The target surface covered here is a patch of helices and neighboring loops, with charged side chains scattered among aromatic and aliphatic ones. It belongs to a bacterial haloacid dehalogenase-like hydrolase, and the binder is an antibody Fv. Every structure and binding outcome below comes from computation, with nothing measured.

Target: MRIGIDFDNTIVCYDEVFCDVAKRWKLVDQNYQGNKHQLRDAIWASSEGDLAWQRLQGKVYGEFMPNAKLFTGCKDFLIFCHAHPEIQVYIVSHKSEYGHYDEKRINLRDAARQWLSDNGLLKLIPAENIFFETTREEKIARIHALHCTHFIDDLIEVLGSPLFPPTVQRFLFQPQVSNERYDGIKQYSNWIEIKNEFFPHHTT

Starting Fv: VH: EVQLVESGGGLVQPGGSLRLSCAASGFTFSDSEISWVRQAPGKGLEWVASIDIGDDYTDYADSVKGRFTISADTSKNTAYLQMNSLRAEDTAVYYCARENIATALLALWGQGTLVTVSS VL: DIQMTQSPSSLSASVGDRVTITCRASQDIDKFLAWYQQKPGKAPKLLIYSAKKLQSGVPSRFSGSGSGTDFTLTISSLQPEDFATYYCQQLQMAPTTFGQGTKVEIK

Backbone model:
Amino acid sequence: MRIGIDFDNTIVCYDEVFCDVAKRWKLVDQNYQGNKHQLRDAIWASSEGDLAWQRLQGKVYGEFMPNAKLFTGCKDFLIFCHAHPEIQVYIVSHKSEYGHYDEKRINLRDAARQWLSDNGLLKLIPAENIFFETTREEKIARIHALHCTHFIDDLIEVLGSPLFPPTVQRFLFQPQVSNERYDGIKQYSNWIEIKNEFFPHHTT
Amino acid sequence: EVQLVESGGGLVQPGGSLRLSCAASGFTFSDSEISWVRQAPGKGLEWVASIDIGDDYTDYADSVKGRFTISADTSKNTAYLQMNSLRAEDTAVYYCARENIATALLALWGQGTLVTVSS
Amino acid sequence: DIQMTQSPSSLSASVGDRVTITCRASQDIDKFLAWYQQKPGKAPKLLIYSAKKLQSGVPSRFSGSGSGTDFTLTISSLQPEDFATYYCQQLQMAPTTFGQGTKVEIK
């Protein structure tokens, strides 16, 4: 079993850090309640929104990366996989090297690797199994080249791509409740459901 | 009122030193990024240095690295540009400007202070 | 660093004229361009950001266009208070850089 997993918004939850920085920058009210997608739309509606959103993303994925959190249940899933040598886990992510107009020039891939280390995930997933690709097409090609049997991603644009390998089972991770359904793609809102789907005879 | 006021310009000989001040009022100074932008007589605008006051991160144009030091004193709401080993080509009006932290736009500028480096 | 090239370096125009100033970036800066107006003895004033968006309080006779590497500032009907020097600025990559300026003079 060869499981590929997306990084951003699949392993890492950015909702709190996006909101915290947006409040600090006064892009939204101090009482704002919303997820990343709702926040983007709120910022885009402002007169400076495009510029602010691009810079916010670069800062969140770089300078403020240490403040991002794991999705609940994700580490338990990875611990289970690590305990079973027949299971190989890979991280395959579309991630640029640098954020938009970051004066500190923080390498976003280095920030991601440091975050994985700080959260104890490099003990569970070897560094040689972690891939950051420049384009979405290169990400999909990597999934194929690794002979993944399963792939978990938060983006339908990746899983629904005509280039996506037909031999790979596709799992859409959507922590927000949605009525949208996609043919041939299984959908889950949390990592506990994913673990139960992948390992129905080993659940606790 | 929201404003920036520069001071400390003047006439100085080559190799000399000068310290410019940028006094801020009407906004939260400790959350700000302050830039110095200069304009030589009859010429365009050139970014010189910036400080993110919240974390003391500083950056400099290659033309001034090792000679100029940007700093801030939050108790006085003032940014400083210490200019050492001055050269004739450093002659300019020096503006301080506040960078919008979300957009990087320079929407707030001081009036400028003239530095003349001449023997 | 990204080099910004303005043209023309100066122009003469009459009140009521349509004025066009161009700015070219040495590499793709998407829409991350600002325009400034500077009058003699004064600090620059932000006019336009994100290539096309007017800063608050800027008259509607000012407009911006372009993306990528080629950008234009247009004054649709020049007014006496518009005689100034205009600068473009890129905000795609640090450090920020400015064009050399375009001086708009009365004919």
């Amino acid at each position: 079993m060869r499981i590929g997993i997306d990084f951003d918004n699949t392993i890492v939850c950015y909702d709190e850090v996006f909101c915290d920085v947006a409040k600090r920058w006064k892009l939204v009210d101090q009482n704002y309640q919303g997820n990343k997608h709702q926040l983007r739309d709120a910022i885009w509606a402002s007169s400076e929104g495009d510029l602010a959103w691009q810079r916010l993303q670069g800062k969140v994925y770089g300078e403020f990366m240490p403040n991002a959190k794991l999705f609940t249940g994700c580490k338990d899933f990875l611990i289970f996989c690590h305990a079973h040598p027949e299971i190989q886990v890979y991280i395959v992510s579309h991630k640029s090297e640098y954020g938009h107009y970051d004066e500190k020039r923080i390498n976003l891939r280095d920030a991601a690797r440091q975050w994985l280390s700080d959260n104890g995930l490099l003990k569970l997933i070897p560094a040689e199994n972690i891939f950051f690709e420049t384009t979405r097409e290169e990400k999909i090609a990597r999934i194929h080249a690794l002979h993944c049997t399963h792939f978990i991603d938060d983006l339908i644009e990746v899983l629904g791509s005509p280039l996506f390998p037909p031999t790979v089972q596709r799992f859409l991770f959507q922590p927000q409740v949605s009525n949208e359904r996609y043919d041939g793609i299984k959908q889950y809102s949390n990592w506990i459901e994913i673990k139960n789907e992948f390992f129905p005879h080993h659940t606790t | 009122e929201v404003q920036l006021v520069e001071s400390g310009g003047g006439l100085v000989q080559p190799g000399g030193s000068l310290r410019l001040s940028c006094a801020a009022s009407g906004f939260t100074f400790s959350d700000s990024e302050i830039s110095w932008v200069r304009q030589a007589p009859g010429k365009g605008l050139e970014w010189v240095a910036s400080i993110d006051i919240g974390d003391d991160y500083t950056d400099y144009a290659d033309s001034v690295k090792g000679r100029f030091t940007i700093s801030a004193d939050t108790s006085k709401n003032t940014a400083y540009l210490q200019m050492n080993s001055l050269r004739a080509e450093d002659t300019a009006v020096y503006y301080c400007a506040r960078e919008n932290i979300a957009t990087a736009l320079l929407a707030l500028w001081g009036q400028g202070t003239l530095v003349t480096v001449s023997s | 660093d990204i080099q910004m090239t303005q043209s023309p370096s100066s122009l003469s125009a009459s009140v009521g004229d349509r004025v066009t100033i161009t700015c070219r970036a040495s590499q793709d800066i998407d829409k991350f361009l600002a325009w400034y107006q500077q009058k003699p003895g004064k600090a620059p004033k932000l006019l336009i950001y994100s290539a096309k968006k007017l800063q608050s309080g800027v008259p509607s006779r000012f407009s911006g266009s372009g993306s990528g590497t080629d950008f234009t500032l247009t004054i649709s009907s020049l007014q006496p208070e518009d005689f100034a020097t205009y600068y473009c600025q890129q905000l795609q990559m640090a450090p920020t850089t400015f064009g050399q300026g375009t001086k708009v003079e009365i004919k």

Numbering is sequential along each chain and follows no antibody scheme. Binder residues are marked HC (heavy chain) or LC (light chain), and unmarked residues belong to the target. Each variant is built on the running best and compared with it. At first that is the starting Fv, which the prediction cannot place reliably on the target.

The first variant combines HC A102K in CDR-H3 with LC L91H/A94L in CDR-L3, where the old residues have no dependable contacts. It comes out behind in the prediction. The placement stays uncertain, so no contact explains the loss.

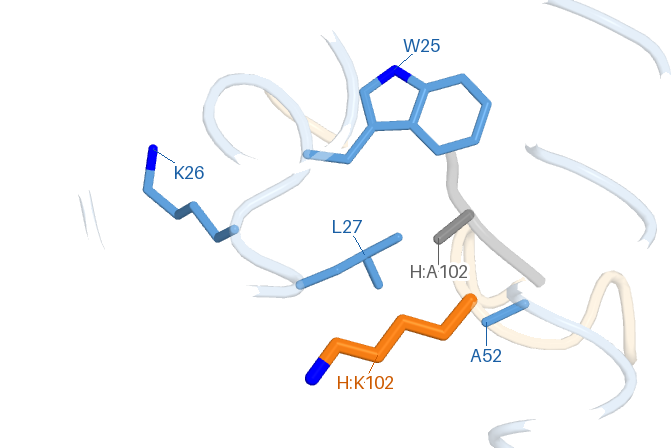
HC A102K near target Trp25, Lys26, Leu27 and Ala52, with the old side chain gray, the new one orange and target residues blue. Dashes in these pictures mark polar contacts in a single prediction; the text goes by what most predictions agree on, which may be fewer bonds.

HC E33Y/A102V with LC F32Q changes CDR-H1, CDR-H3 and CDR-L1, again at positions without known partners. The set is predicted to be harmful. Trading an acid for a ring, enlarging an alanine and making a phenylalanine polar still yields no trustworthy pose.

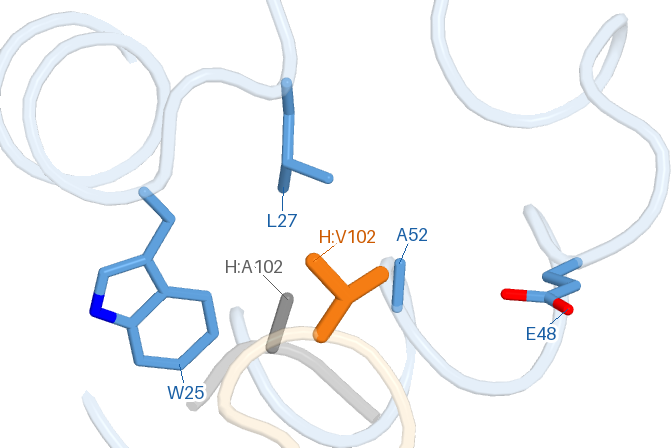
HC A102V with target Trp25, Leu27, Glu48 and Ala52.

Next, HC T103D puts a charge in CDR-H3 and LC A94L adds bulk to CDR-L3, both still unplaced. This pair also comes out behind in the prediction, with no settled interface to say why.

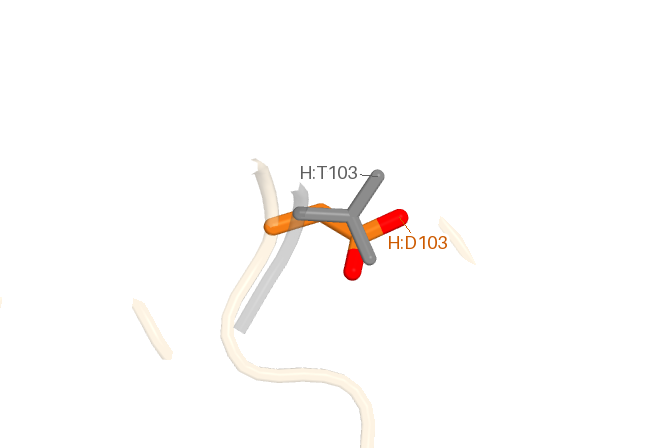
HC T103D, with the old binder overlaid on the new pose and no target residue near enough to draw.

HC D55S/I101V/A102G with LC Y49Q shrinks side chains in CDR-H2, CDR-H3 and the light framework, none of which has an assignable contact. The predicted effect is harmful, and the binding site remains unresolved.

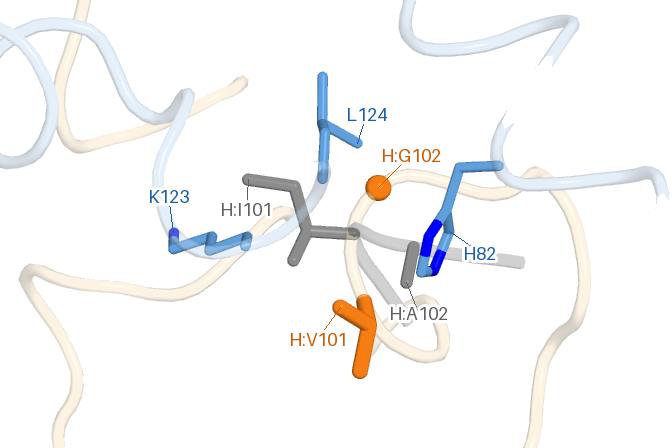
HC I101V/A102G, with the old binder overlaid on the new pose, near target His82, Lys123 and Leu124.

HC L105R with LC S50D/K53R/L91I adds charges to CDR-H3 and CDR-L2 and makes conservative swaps in CDR-L2 and CDR-L3. These positions have no established partners either. The variant falls behind in the prediction and finds no reliable pose, so the starting Fv remains the running best.

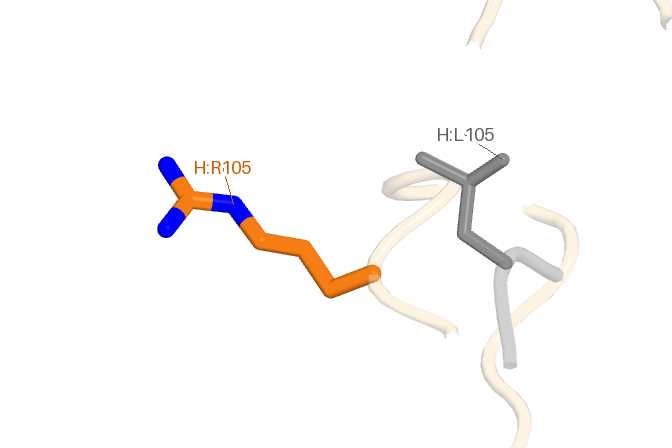
HC L105R, with the old binder overlaid on the new pose and no target residue within drawing range.

HC I101L/A104L with LC Q55K places leucines in CDR-H3 and a lysine in CDR-L2, replacing residues with no defined contacts. It comes out far ahead in the prediction and becomes the running best.

The Fv now has a credible pose. HC Leu101 rests against Trp25, and its backbone hydrogen-bonds to Arg55. HC Leu104 packs against Arg55, Tyr101 and Glu103, while LC Lys55 forms a salt bridge with Glu48. Leucine suits aromatic faces and the hydrocarbon stems of long charged side chains, so hydrophobic packing plus a charge pair plausibly anchors the Fv. The mutations arrive together, so none can take sole credit.

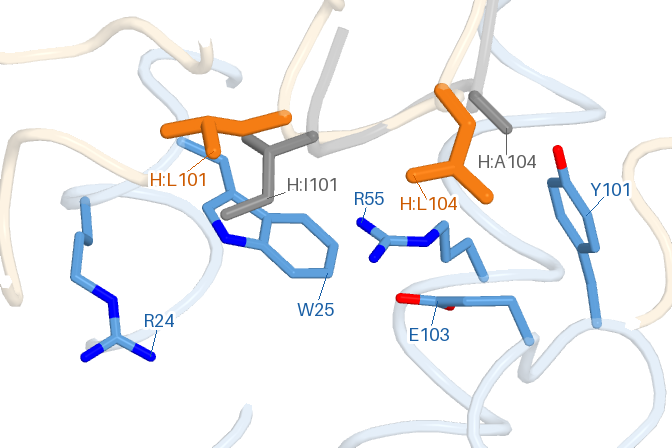
HC I101L/A104L with target Arg24, Trp25, Arg55, Tyr101 and Glu103.

The next variant pairs HC Y57E in CDR-H2 with LC F32Y in CDR-L1. HC Tyr57 lies against Lys104, and LC Phe32 against Leu51, His100 and Tyr101. The pair is predicted to be helpful, and both mutations are carried forward.

HC Glu57 makes a salt bridge with Lys104, though it also sits near the like-charged Glu63. LC Tyr32 keeps Leu51 and Tyr101, leaves His100 and hydrogen-bonds to Gln54, while LC Lys31 loses its own bond to Gln54. The new polar contacts may outweigh these costs, but their shares cannot be separated.

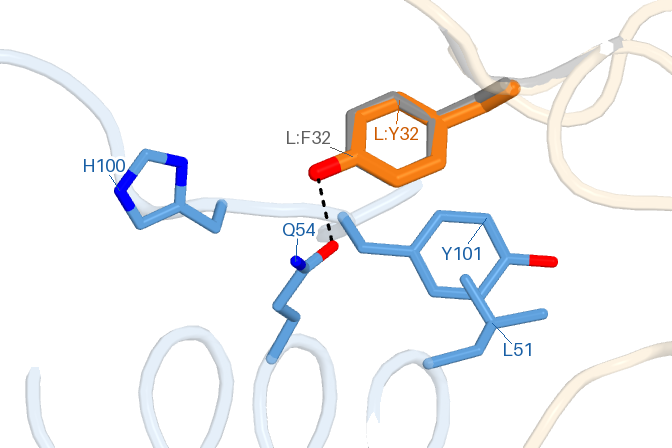
LC F32Y with target Leu51, Gln54, His100 and Tyr101.

HC L101F/A102E/L104M with LC Y32M alters the contacts just described, along with HC Ala102, which nestles among Trp25, Leu27 and Ala52. The prediction puts it far behind. The reliable pose is gone. A glutamate in that nonpolar niche is a reasonable suspect, although the reshaped leucine positions and the lost ring could matter as much.

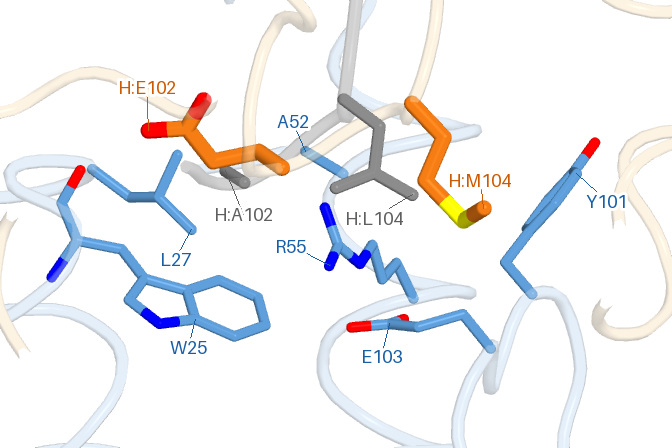
HC A102E/L104M with target Trp25, Leu27, Ala52, Arg55, Tyr101 and Glu103.

HC A102L with LC Y49L puts leucine into the same niche and in place of a framework tyrosine that leans on Glu48 and Leu51. This is predicted to be very harmful. Again the Fv cannot be placed with confidence. The niche may be too tight for even a nonpolar enlargement, or the tyrosine may be needed, or both.

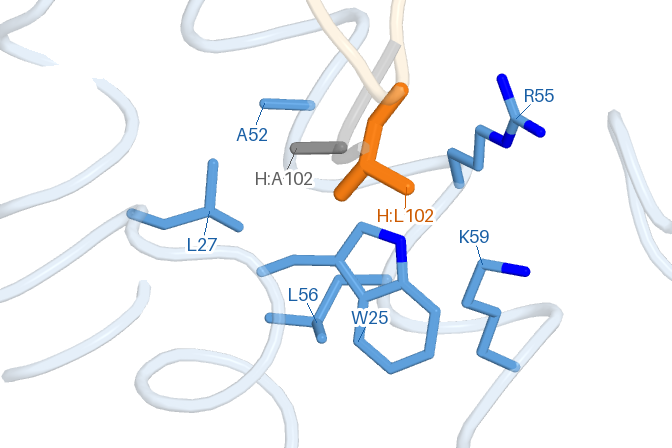
HC A102L with target Trp25, Leu27, Ala52, Arg55, Leu56 and Lys59.

HC E33A/D52Q/L106M changes one residue in each heavy-chain CDR, none in steady contact with the target. It is predicted to be harmless, finishing about level, and the running best stays. The new side chains make no lasting contact either, which fits the lack of effect.

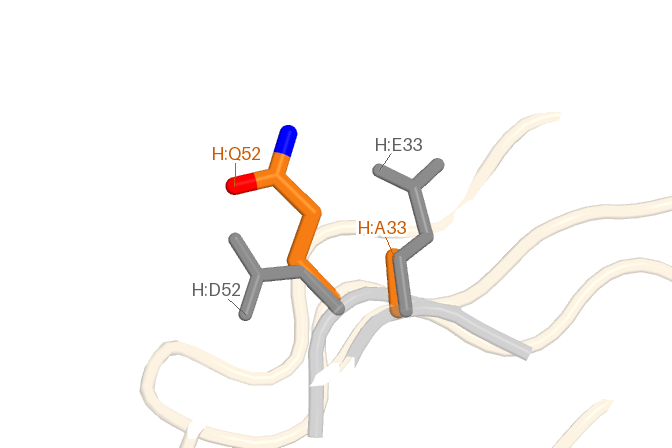
HC E33A/D52Q, with no target residue close enough to show.

HC L101T/L105I with LC Y49K replaces the leucine on Trp25 and the leucine and tyrosine that both cover Glu48 and Leu51. It lands far behind in the prediction.

HC Thr101 keeps the Trp25 contact and the backbone bond to Arg55, but HC Ile105 only grazes Leu51 and Tyr101. LC Lys49 pairs with Glu48, while LC Lys55 loses that salt bridge. The likely reading is that packing around Leu51 is given up for a charge pair the binder already had.

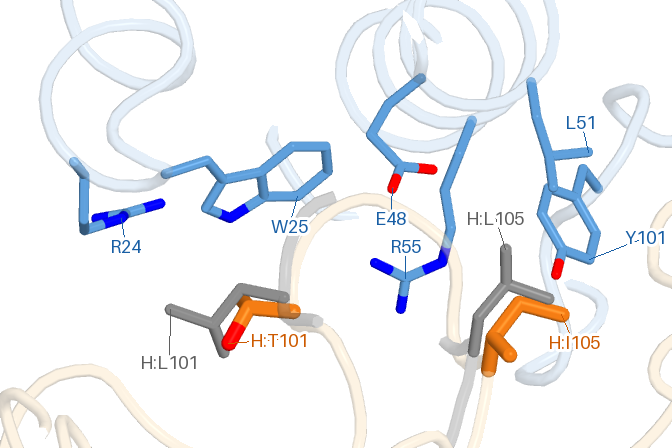
HC L101T/L105I with target Arg24, Trp25, Glu48, Leu51, Arg55 and Tyr101.

HC E33A/D52Q/A107G with LC Q92S revisits the earlier acid replacements and trims CDR-H3 and CDR-L3. The heavy-chain residues have no steady target partners, and LC Gln92 only brushes Asp102, Glu103 and Arg105. The variant comes out ahead in the prediction, and all its mutations join the running best.

LC Ser92 brushes the same residues and the others still make no steady contact, so contacts do not explain the gain. HC E33A/D52Q was neutral alongside HC L106M, which hints at the glycine or serine, perhaps acting through loop shape.

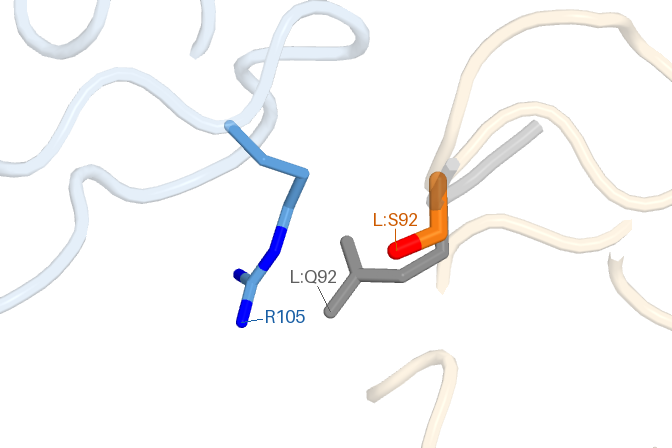
LC Q92S beside target Arg105.

HC D55Y with LC Y32F/S92F adds rings and removes a hydroxyl. Beforehand, HC Asp55 skims Arg24, LC Tyr32 packs on Leu51 and Tyr101 and bonds to Gln54, and LC Ser92 lightly meets the loop around Glu103. The predicted result is essentially unchanged, so these mutations are not kept.

HC Tyr55 packs against Arg24, which also gains a hydrogen bond from HC Gln52, and LC Phe92 rests on Arg105. LC Phe32 regains His100 but cannot bond to Gln54. Either these contacts matter little, or gains and losses cancel.

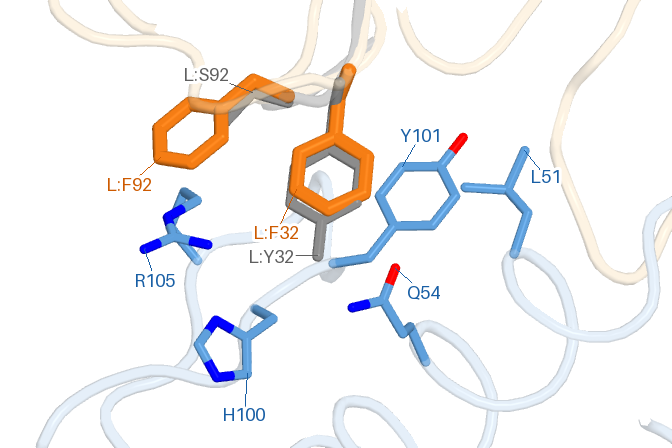
LC Y32F/S92F with target Leu51, Gln54, His100, Tyr101 and Arg105.

HC L104I with LC Y49F moves a branch point in the residue covering Arg55, Tyr101 and Glu103, and takes the hydroxyl off the ring covering Glu48 and Leu51. The pair is predicted to be strongly harmful.

HC Ile104 loses Glu103, and LC Phe49 shifts from Leu51 to Ser47 while keeping Glu48. HC Thr103 loses its backbone bond to Tyr101, and LC Tyr32 lets go of both Tyr101 and Gln54. In return, LC Lys31 pairs with Asp50, LC Ser92 makes a backbone bond to Tyr101, and LC Ala94 packs on that ring. These conservative swaps appear to rearrange the interface, with the new contacts failing to repay the lost ones.

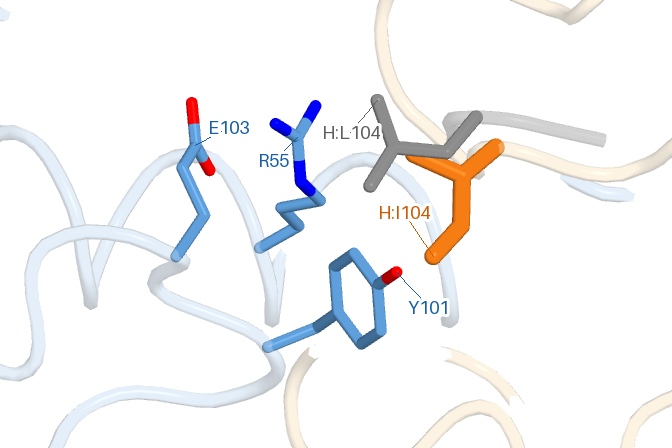
HC L104I with target Arg55, Tyr101 and Glu103.

LC Y32I/S50N/S92N changes each light-chain CDR. LC Tyr32 touches Leu51, Gln54 and Tyr101, LC Ser50 grazes Leu51, and LC Ser92 grazes Asp102, Glu103 and Arg105. In the prediction this variant comes out behind.

LC Ile32 retains only Tyr101. LC Asn50 now packs on Leu51, while LC Asn92 merely brushes the loop from His100 to Glu103. Losing the ring's reach across the site is a plausible cause, though it is not isolated.

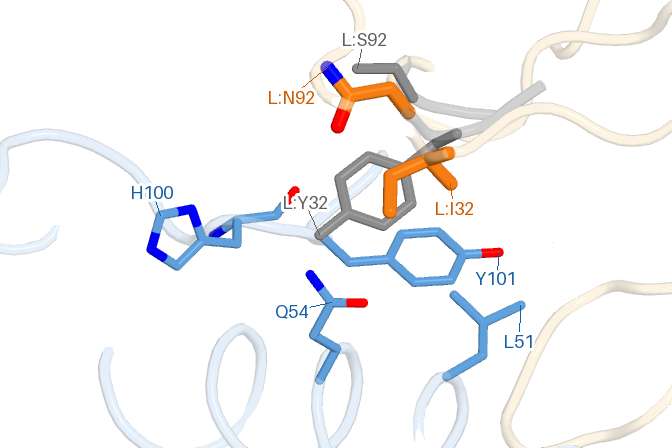
LC Y32I/S92N with target Leu51, Gln54, His100 and Tyr101.

The best design overall therefore carries HC E33A/D52Q/Y57E/I101L/A104L/A107G and LC F32Y/Q55K/Q92S. It has a confident modelled interface and comes out far ahead of the starting Fv in the prediction.

Final Fv: VH: EVQLVESGGGLVQPGGSLRLSCAASGFTFSDSAISWVRQAPGKGLEWVASIQIGDDETDYADSVKGRFTISADTSKNTAYLQMNSLRAEDTAVYYCARENLATLLLGLWGQGTLVTVSS VL: DIQMTQSPSSLSASVGDRVTITCRASQDIDKYLAWYQQKPGKAPKLLIYSAKKLKSGVPSRFSGSGSGTDFTLTISSLQPEDFATYYCQQLSMAPTTFGQGTKVEIK

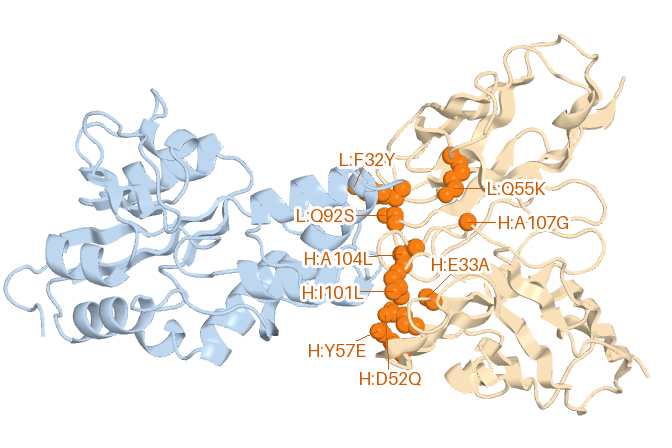
The final complex, with the target pale blue, the binder pale orange and side chains that differ from the start as orange spheres.

For this target, the predictions favor a mostly nonpolar CDR-H3 at the center. That means HC Leu101 on Trp25, a small HC Ala102 among Trp25, Leu27 and Ala52, HC Thr103 on Leu51 and Ala52, HC Leu104 across Arg55, Tyr101 and Glu103, and HC Leu105 on Glu48 and Leu51. The loop's backbone adds hydrogen bonds to Arg55 and Tyr101. Beside it, they favor tyrosine at LC 49 and an aromatic ring at LC 32, where the hydroxyl is not clearly essential. CDR-L3 completes the cover, with LC Leu91 on Tyr101, LC Met93 on Arg105 and LC Ala94 on Glu103.

Around this core, the favored design matches charges: HC Asp31 with Lys26, HC Glu57 with Lys104, LC Lys53 with Asp50 and LC Lys55 with Glu48. Changes to avoid are resizing or charging HC Ala102, putting beta-branched residues in place of the contacting CDR-H3 leucines, replacing LC Tyr49 and removing the ring at LC 32. Extra rings near Arg24 and Arg105 bring no net predicted gain. Since every variant combines mutations, these preferences are better supported as a pattern than at any single position.